# Antibody Fv design against a bacterial DnaJ domain-containing protein

A helical surface that mixes long, charged side chains with exposed nonpolar ones poses a double problem: a binder must cover the greasy parts while compensating each polar group it takes out of water. The target here, a bacterial DnaJ domain-containing protein (possibly just one domain of it), presents such a surface. All structures and binding effects below come from a predictive model, not from experiments.

Target sequence: MDKFEMIDKARKILGLGEETNREEIKEKYRELMKKYHPDKTSDNQEYLEKAKNINWAYSVITSYCDEYKFSFSREDIERMNPELKLNRQFGDDWLLK

Starting antibody Fv: VH: EVQLVESGGGLVKPGGSLRLSCAASGFTFSDYWMNWVRQAPGKGLEWVGRILHGSDDAPTDYAAPVKGRFTISRDDSKNTLYLQMNSLKSEDTAVYYCTTNDEVTDDDDLFYYWGQGTLVTVSS VL: QSVLTQPPSVSGAPGQRVTISCTGSSSDFGDLQKFYWYQQLPGTAPKLIIYGNYKRPSGVPDRFSASKSGPSASLAITGLQAEDEADYYCQSTDLEENLGLVFGTGTKVTVL

Co-folded model of the target and the binder:
Amino acid sequence: MDKFEMIDKARKILGLGEETNREEIKEKYRELMKKYHPDKTSDNQEYLEKAKNINWAYSVITSYCDEYKFSFSREDIERMNPELKLNRQFGDDWLLK
Amino acid sequence: EVQLVESGGGLVKPGGSLRLSCAASGFTFSDYWMNWVRQAPGKGLEWVGRILHGSDDAPTDYAAPVKGRFTISRDDSKNTLYLQMNSLKSEDTAVYYCTTNDEVTDDDDLFYYWGQGTLVTVSS
Amino acid sequence: QSVLTQPPSVSGAPGQRVTISCTGSSSDFGDLQKFYWYQQLPGTAPKLIIYGNYKRPSGVPDRFSASKSGPSASLAITGLQAEDEADYYCQSTDLEENLGLVFGTGTKVTVL
Repeated sequence: MDKFEMIDKARKILGLGEETNREEIKEKYRELMKKYHPDKTSDNQEYLEKAKNINWAYSVITSYCDEYKFSFSREDIERMNPELKLNRQFGDDWLLK
Repeated sequence: EVQLVESGGGLVKPGGSLRLSCAASGFTFSDYWMNWVRQAPGKGLEWVGRILHGSDDAPTDYAAPVKGRFTISRDDSKNTLYLQMNSLKSEDTAVYYCTTNDEVTDDDDLFYYWGQGTLVTVSS
Repeated sequence: QSVLTQPPSVSGAPGQRVTISCTGSSSDFGDLQKFYWYQQLPGTAPKLIIYGNYKRPSGVPDRFSASKSGPSASLAITGLQAEDEADYYCQSTDLEENLGLVFGTGTKVTVL
């Protein structure tokens, strides 16, 4: 299983969309751990396996997030904040500053 | 500031029972997974168990040596964690710590805040 | 049942580097297993010094560092100081056996 397939599988196990944040990831993880805790069913083995898969998925996703390399280049900052590019190209008066 | 204060430790005979309490303050107790960790005199740290967040019927996990004998519970209205210990054995002699994570590390599987501990001695 | 094995003791002179190993059982989660490290000074509760394999909480000096390779983790203390004399524990999750957490066997660091 390549790295994309592993991350994609983990994302789906946690019920995450393709874009999310750390708070939503943790909230989904905690929700699933409560839902599939072995104490919530008489078939403890099935839910234990689901809870183990949820833990695996959380480890995959959080490791991806922790290792993510942020870029602070002008190009990347302006891509995420297009008003900065418009202000630089047309001056501060364009943005009514 | 976060505070965790354990109480209820003492001397108990084998086969007896004891209930520990941990009073919590300085954070939203109901949002946190809470843990018990113990340390026998002169020995290493041993995780005892945990209770997940939420009000009623919060799930619990236990280390094998205590499963079936110890019960963790919480009362979110009193910001208090409990450890009910039954069928106590000499190997349960330890300082018992209540512990939890913090908001900054944002990781339920670590122990950031610790109480001072309470000593439980199981002896004839 | 998972076991995290550490050497019982390591020692070093002031200013030197010491390392503490922490080895877990092999698992499907080997590369994804996360390790945490705690310092326990005599007569005190433990203190978290490393989380998420290598991250330091605020206030922990950068002379403490950690790394991992599969099921093995290592804590390094550089510029060893007298106040570093303490017991050190690794900790991880038991992703294979149950939903529990597990501490290492502990290592006493002695400053010569």

Numbering is sequential along each chain and follows no antibody scheme. The heavy chain starts against the stretch from target K26 to K40, and the light chain mainly against the helix from target L48 to D66. Each trial modifies the working design, the best found so far, and is compared with it.

## Trial 1: heavy D31→N and heavy G54→F

Heavy D31, in CDR-H1, has a backbone hydrogen bond with target R30, while heavy G54, in CDR-H2, only grazes target K34. Predicted affinity falls sharply. The model cannot place the variant reliably, so its contacts are unknown. Lost charge and added bulk are both possible causes.

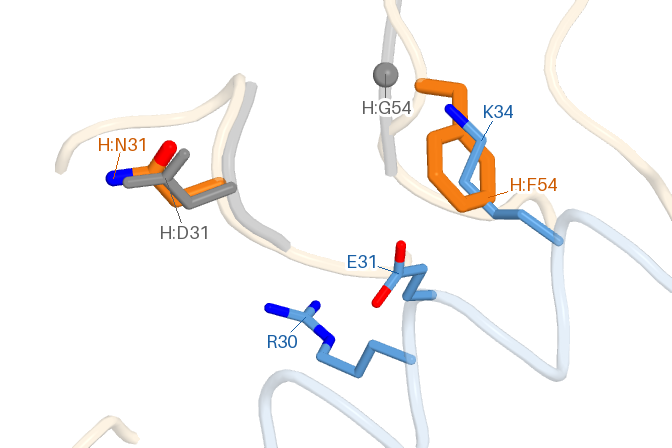
Heavy D31→N and G54→F overlaid on the earlier pose near target R30, E31 and K34, with old side chains gray, new ones orange and target residues blue. Dashes in these pictures mark polar contacts in a single prediction; only those that persist from model to model count as bonds in the text.

## Trial 2: heavy H53→F and light E97→K

Heavy H53 lies against target R30 and K34, with a backbone hydrogen bond to the latter. Light E97, in CDR-L3, brushes target K52. The result is a large predicted loss, and no dependable pose emerges. The pair removes a polar ring and an acid facing basic residues, either of which may matter.

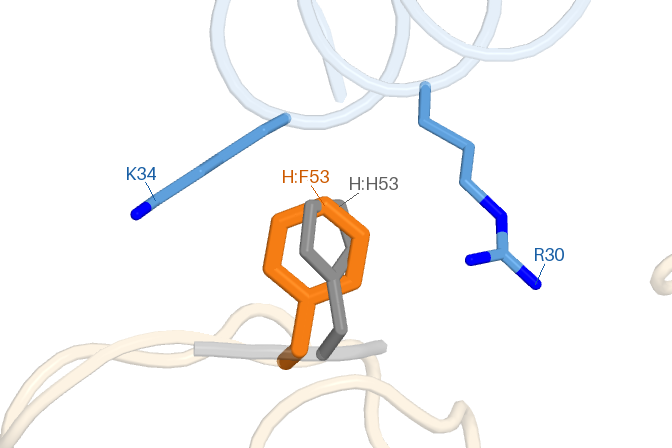
Heavy H53→F beside target R30 and K34.

## Trial 3: heavy A58→G

Heavy A58, in CDR-H2, has no consistent contact with the target. Computed binding stays about level, and alanine is kept. Glycine makes no steady contact either, and although heavy H53 stops packing against target K34, the methyl group seems dispensable.

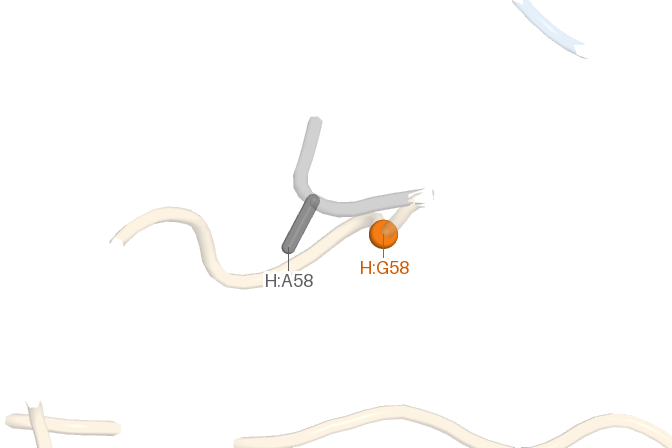
Heavy A58→G, with no target residue close enough to draw.

## Trial 4: heavy H53→F and light E97→S

These replacements again remove the histidine against target R30 and K34 and the glutamate near target K52. The modelled interaction gets much weaker, with no trustworthy placement. Serine is neutral, so repulsion from an added lysine cannot explain both this and trial 2. The phenylalanine and the missing acid remain suspects.

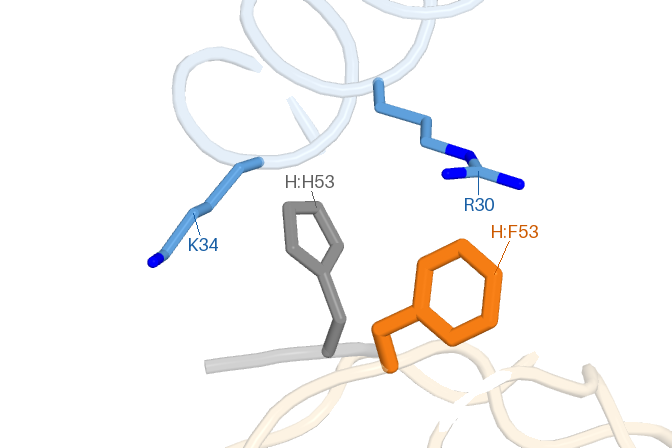
Heavy H53→F with target R30 and K34.

## Trial 5: heavy P59→N

Heavy P59 nestles among target K34, H37 and K40. The variant is a far poorer predicted binder, and its position on the target is uncertain. Proline offers a compact nonpolar ring and restrains the backbone, and asparagine probably sacrifices both.

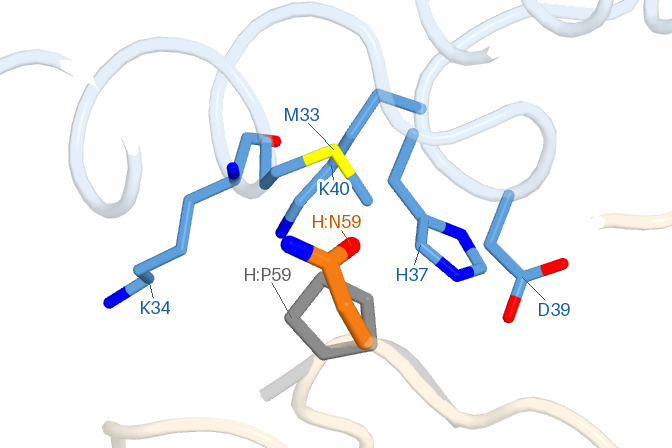
Heavy P59→N overlaid on the earlier pose near target K34, H37 and K40.

## Trial 6: light D28→T and light L32→V

In CDR-L1, light D28 makes no steady contact and light L32 rests on target W56 and V60. Predicted affinity rises, and both replacements enter the working design.

Light T28 skims target W56, light V32 meets target S59 and V60, and light F29 adds packing on target N55. Light E96 loses its backbone hydrogen bond to target K52. A shorter side chain and one less charge may let the loop settle against the helix, but their contributions cannot be separated.

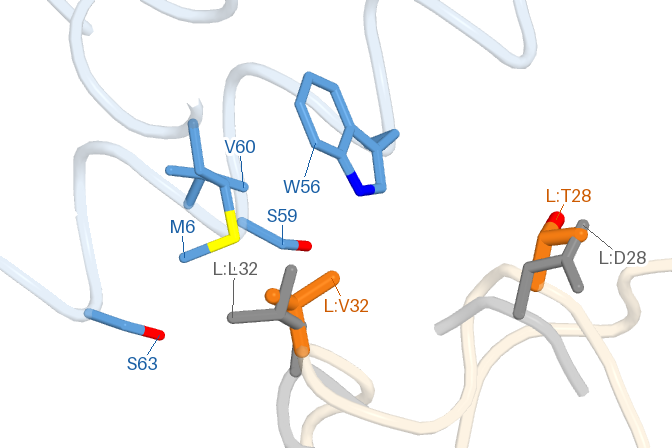
Light D28→T and L32→V near target W56, S59 and V60.

## Trial 7: heavy D57→G and light K55→R

Heavy D57 hydrogen-bonds to target K40 through the backbone. Light K55, in CDR-L2, packs against target D66 and forms a salt bridge with it. Computed binding goes down. The new residues preserve all these interactions, so the contacts do not explain the decline.

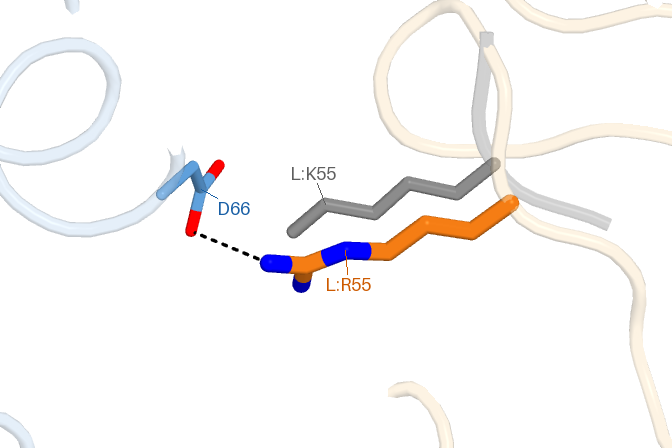
Light K55→R beside target D66.

## Trial 8: light L99→Q

Light L99, in CDR-L3, covers a nonpolar patch formed by target P38, L48 and A51. The replacement brings a predicted loss. Glutamine shifts to target K52 and hydrogen-bonds with target N55, which light F29 no longer packs against. The new bond apparently does not repay leaving the hydrophobic patch.

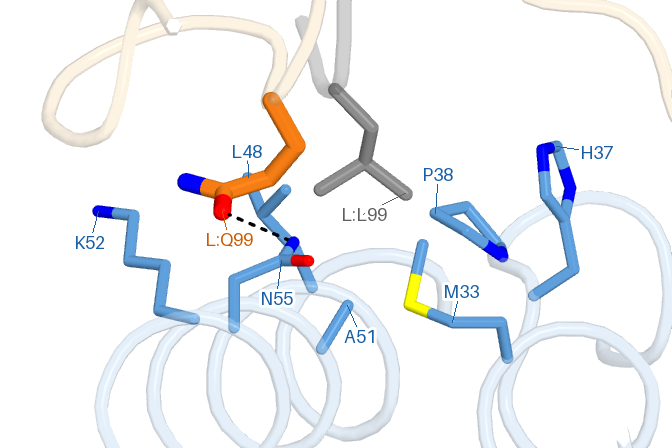
Light L99→Q among target P38, L48, A51, K52 and N55.

## Trial 9: heavy D31→N and light F29→Y

Heavy D31 has its backbone bond to target R30, and light F29 spans target N55, W56 and S59. Predicted affinity hardly moves, and neither replacement is adopted. Heavy N31 retains the bond, while light Y29 packs only on target W56. Both seem tolerated, perhaps because the backbone bond and the contact between aromatic rings survive.

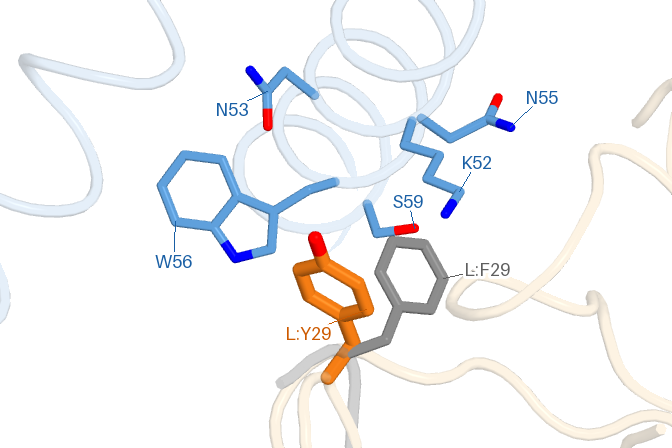
Light F29→Y near target N55, W56 and S59.

## Trial 10: heavy G54→D

Heavy G54 sits just within reach of target K34. The modelled interaction is essentially unchanged, so glycine stays. Aspartate also only grazes the lysine, though light E96 regains its bond to target K52. An acid near a base evidently need not form a salt bridge.

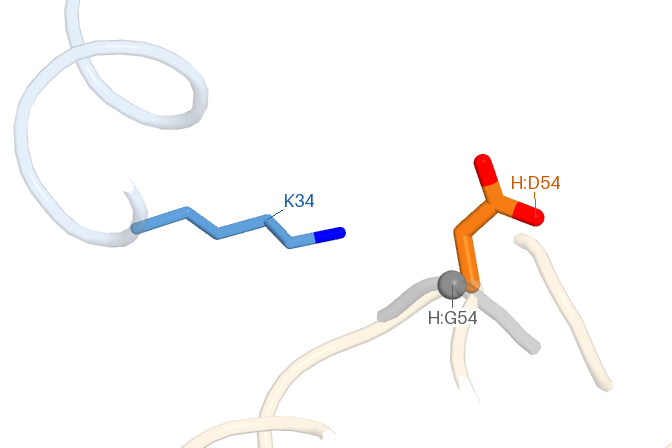
Heavy G54→D beside target K34.

## Trial 11: heavy Y32→F and heavy H53→W

Heavy Y32 has a glancing contact with target R30; heavy H53 packs on target R30 and K34 and has its backbone bond to the lysine. This variant is a poorer predicted binder.

Heavy F32 remains marginal, and heavy W53 keeps the packing without the bond. Heavy W33 loses target M33, while heavy D57 gains a salt bridge to target K40 and heavy T60 a hydrogen bond to target D39. Larger rings at heavy 53 have accompanied a predicted loss each time, suggesting that histidine fits better, though none was tested alone.

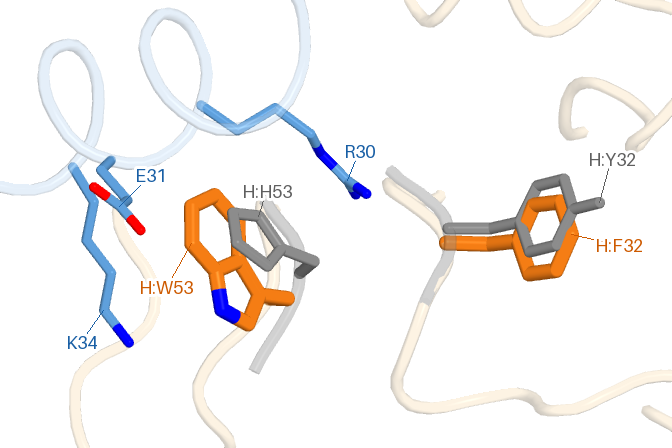
Heavy Y32→F and H53→W near target R30, E31 and K34.

## Trial 12: heavy D57→G

The aspartate with the backbone bond to target K40 is now replaced by itself. Predicted affinity falls. Glycine scarcely reaches the lysine, and on target N55 light L95 takes over from light F29. The bond survived in trial 7, so a better explanation for both results may be lost negative charge or a looser loop.

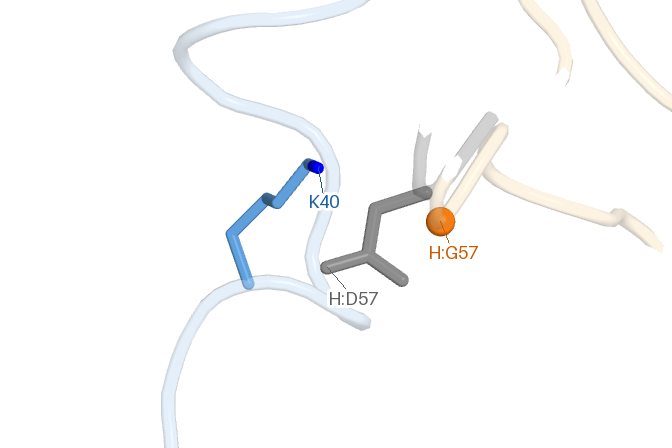
Heavy D57→G beside target K40.

## Trial 13: heavy D108→G and light K34→E

Heavy D108, in CDR-H3, forms salt bridges with target K26 and R30. Light K34 hydrogen-bonds to target T62 and pairs with the charge of target D66. Computed binding goes down steeply, leaving no reliable pose. Charge complementarity probably suffers at both ends of the site, with an acid removed beside bases and another introduced beside an acid.

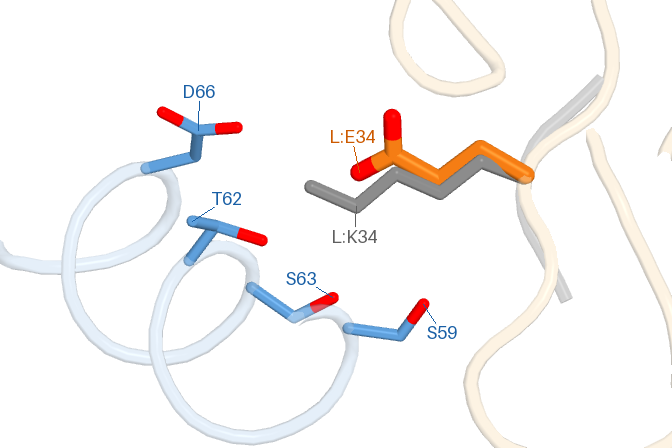
Light K34→E overlaid on the earlier pose near target T62, S63 and D66.

## Trial 14: heavy G54→F

The glycine at the edge of target K34 takes an aromatic side chain, this time alone. The modelled interaction gets weaker. Heavy F54 forms a backbone hydrogen bond with target K34 and heavy S55 also bonds to it, but heavy W33 loses target M33. Since aspartate is tolerated here, the ring's bulk or hydrophobicity is the likely problem, and it may account for part of the predicted loss in trial 1.

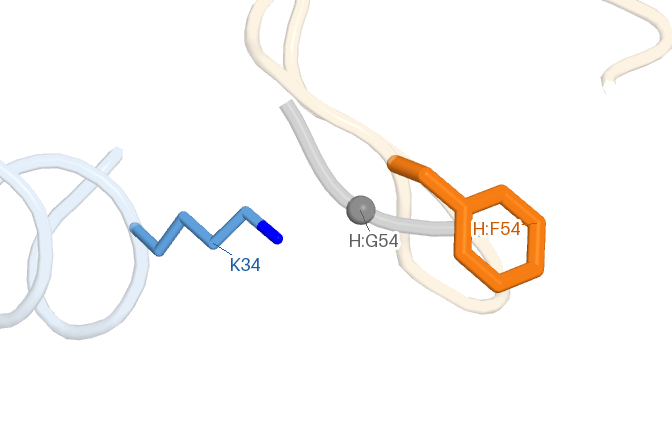
Heavy G54→F beside target K34.

## Trial 15: heavy L52→Y and light F29→Y

Heavy L52, in CDR-H2, rests on target M33, and light F29 on target N55, W56 and S59. The pair yields a predicted gain and joins the working design.

Heavy Y52 reaches both target M33 and H37, while light Y29 packs on target W56. The backbone bond of heavy T60 moves from target D39 to H37, and light E96 recovers its bond to target K52. Trial 9 included light Y29 without a predicted benefit, which points toward the broader ring at heavy 52, although no variant isolates it.

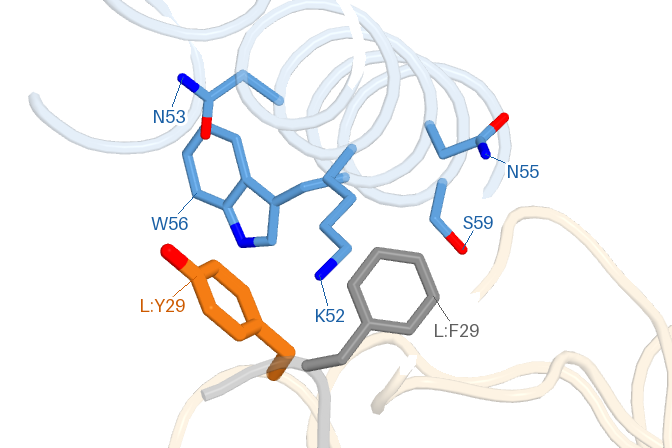
Light F29→Y with target N55, W56 and S59.

## Trial 16: heavy W33→E and heavy D108→E

Heavy W33, in CDR-H1, lies across target Y29, R30 and M33, and heavy D108 has a salt bridge to target R30. Predicted affinity falls heavily, and the model finds no convincing arrangement. Exchanging a broad aromatic surface for a carboxylate is the more drastic change, but the longer acid at heavy 108 could also contribute.

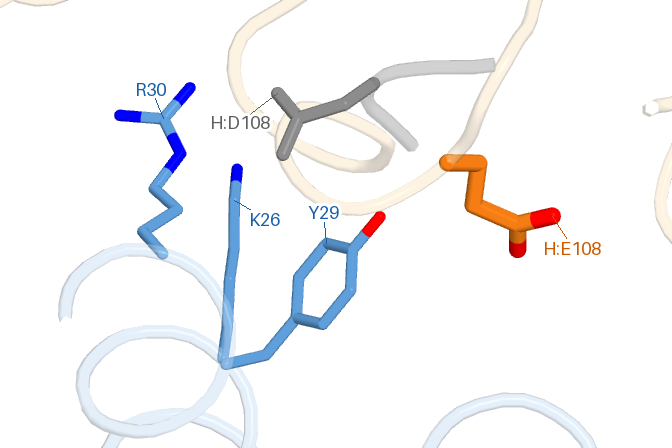
Heavy D108→E overlaid on the earlier pose near target K26, Y29 and R30.

## Trial 17: heavy D31→N

Heavy D31, with its backbone bond to target R30, is the only residue replaced. Computed binding holds steady, and aspartate is retained. Asparagine makes the same bond, suggesting that the charge here contributes little.

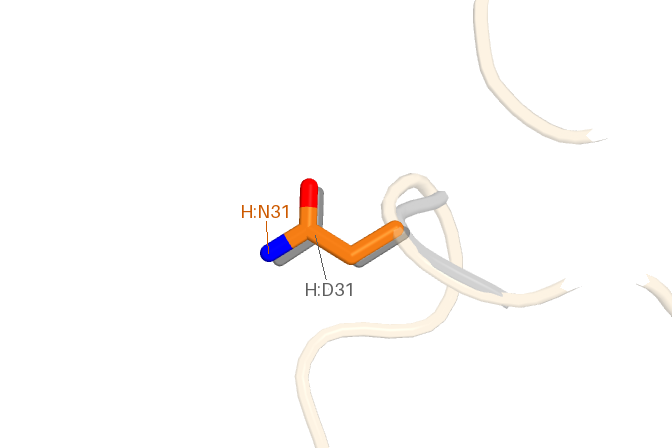
Heavy D31→N, with no target residue near enough to show.

## Trial 18: light Q33→R

Light Q33, in CDR-L1, has no persistent target contact. The variant is a better predicted binder and becomes the working design.

Arginine only brushes target S59, but light Y29 adds packing on target N55 and light K34 on target S63. Light V32 loses target S59, and light E96 its bond to target K52. The benefit may come from reseating the loop or from positive charge near the acidic end of the helix; the contacts do not settle it.

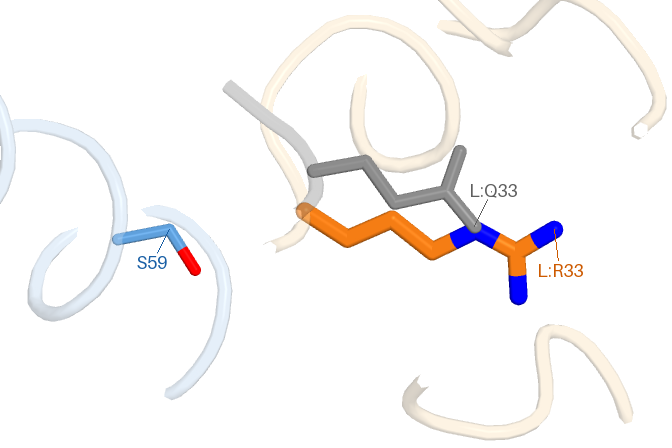
Light Q33→R beside target S59.

## The resulting design

The best design is that of trial 18, carrying heavy L52→Y and light D28→T, F29→Y, L32→V and Q33→R. Its predicted affinity is far above that of the starting antibody, and its interface is modelled with confidence.

Final sequence: VH: EVQLVESGGGLVKPGGSLRLSCAASGFTFSDYWMNWVRQAPGKGLEWVGRIYHGSDDAPTDYAAPVKGRFTISRDDSKNTLYLQMNSLKSEDTAVYYCTTNDEVTDDDDLFYYWGQGTLVTVSS VL: QSVLTQPPSVSGAPGQRVTISCTGSSSTYGDVRKFYWYQQLPGTAPKLIIYGNYKRPSGVPDRFSASKSGPSASLAITGLQAEDEADYYCQSTDLEENLGLVFGTGTKVTVL

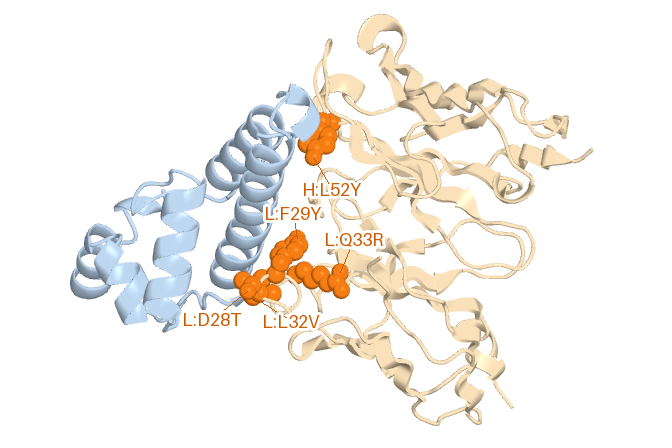
The whole final complex, with the target pale blue, the binder pale orange and side chains that differ from the start as orange spheres.

## What this target wants from a binder

The predictions favor a nonpolar core with matched charges at either end. On the heavy side, W33 covers target Y29 and R30, Y52 spans target M33 and H37, H53 lies on target R30 and K34, and P59 fits among target K34, H37 and K40. On the light side, L99 covers target P38, L48 and A51, an aromatic ring at 29 meets target W56, and the small hydrophobe V32 meets target V60.

Around this core, the model favors acids at heavy 106 and 108 facing target K26 and R30, aspartate at heavy 57 near target K40, and bases at light 34 and 55 facing target D66. Arginine at light 33 helps despite little direct contact. Heavy 31 and 58 tolerate the small changes tried.

Single replacements argue against asparagine at heavy 59, glutamine at light 99, glycine at heavy 57 and phenylalanine at heavy 54. Paired trials caution, less conclusively, against larger rings at heavy 53, losing heavy W33 or light E97, and disrupting the salt bridges. In these predictions, extra hydrogen bonds do not make up for lost nonpolar packing.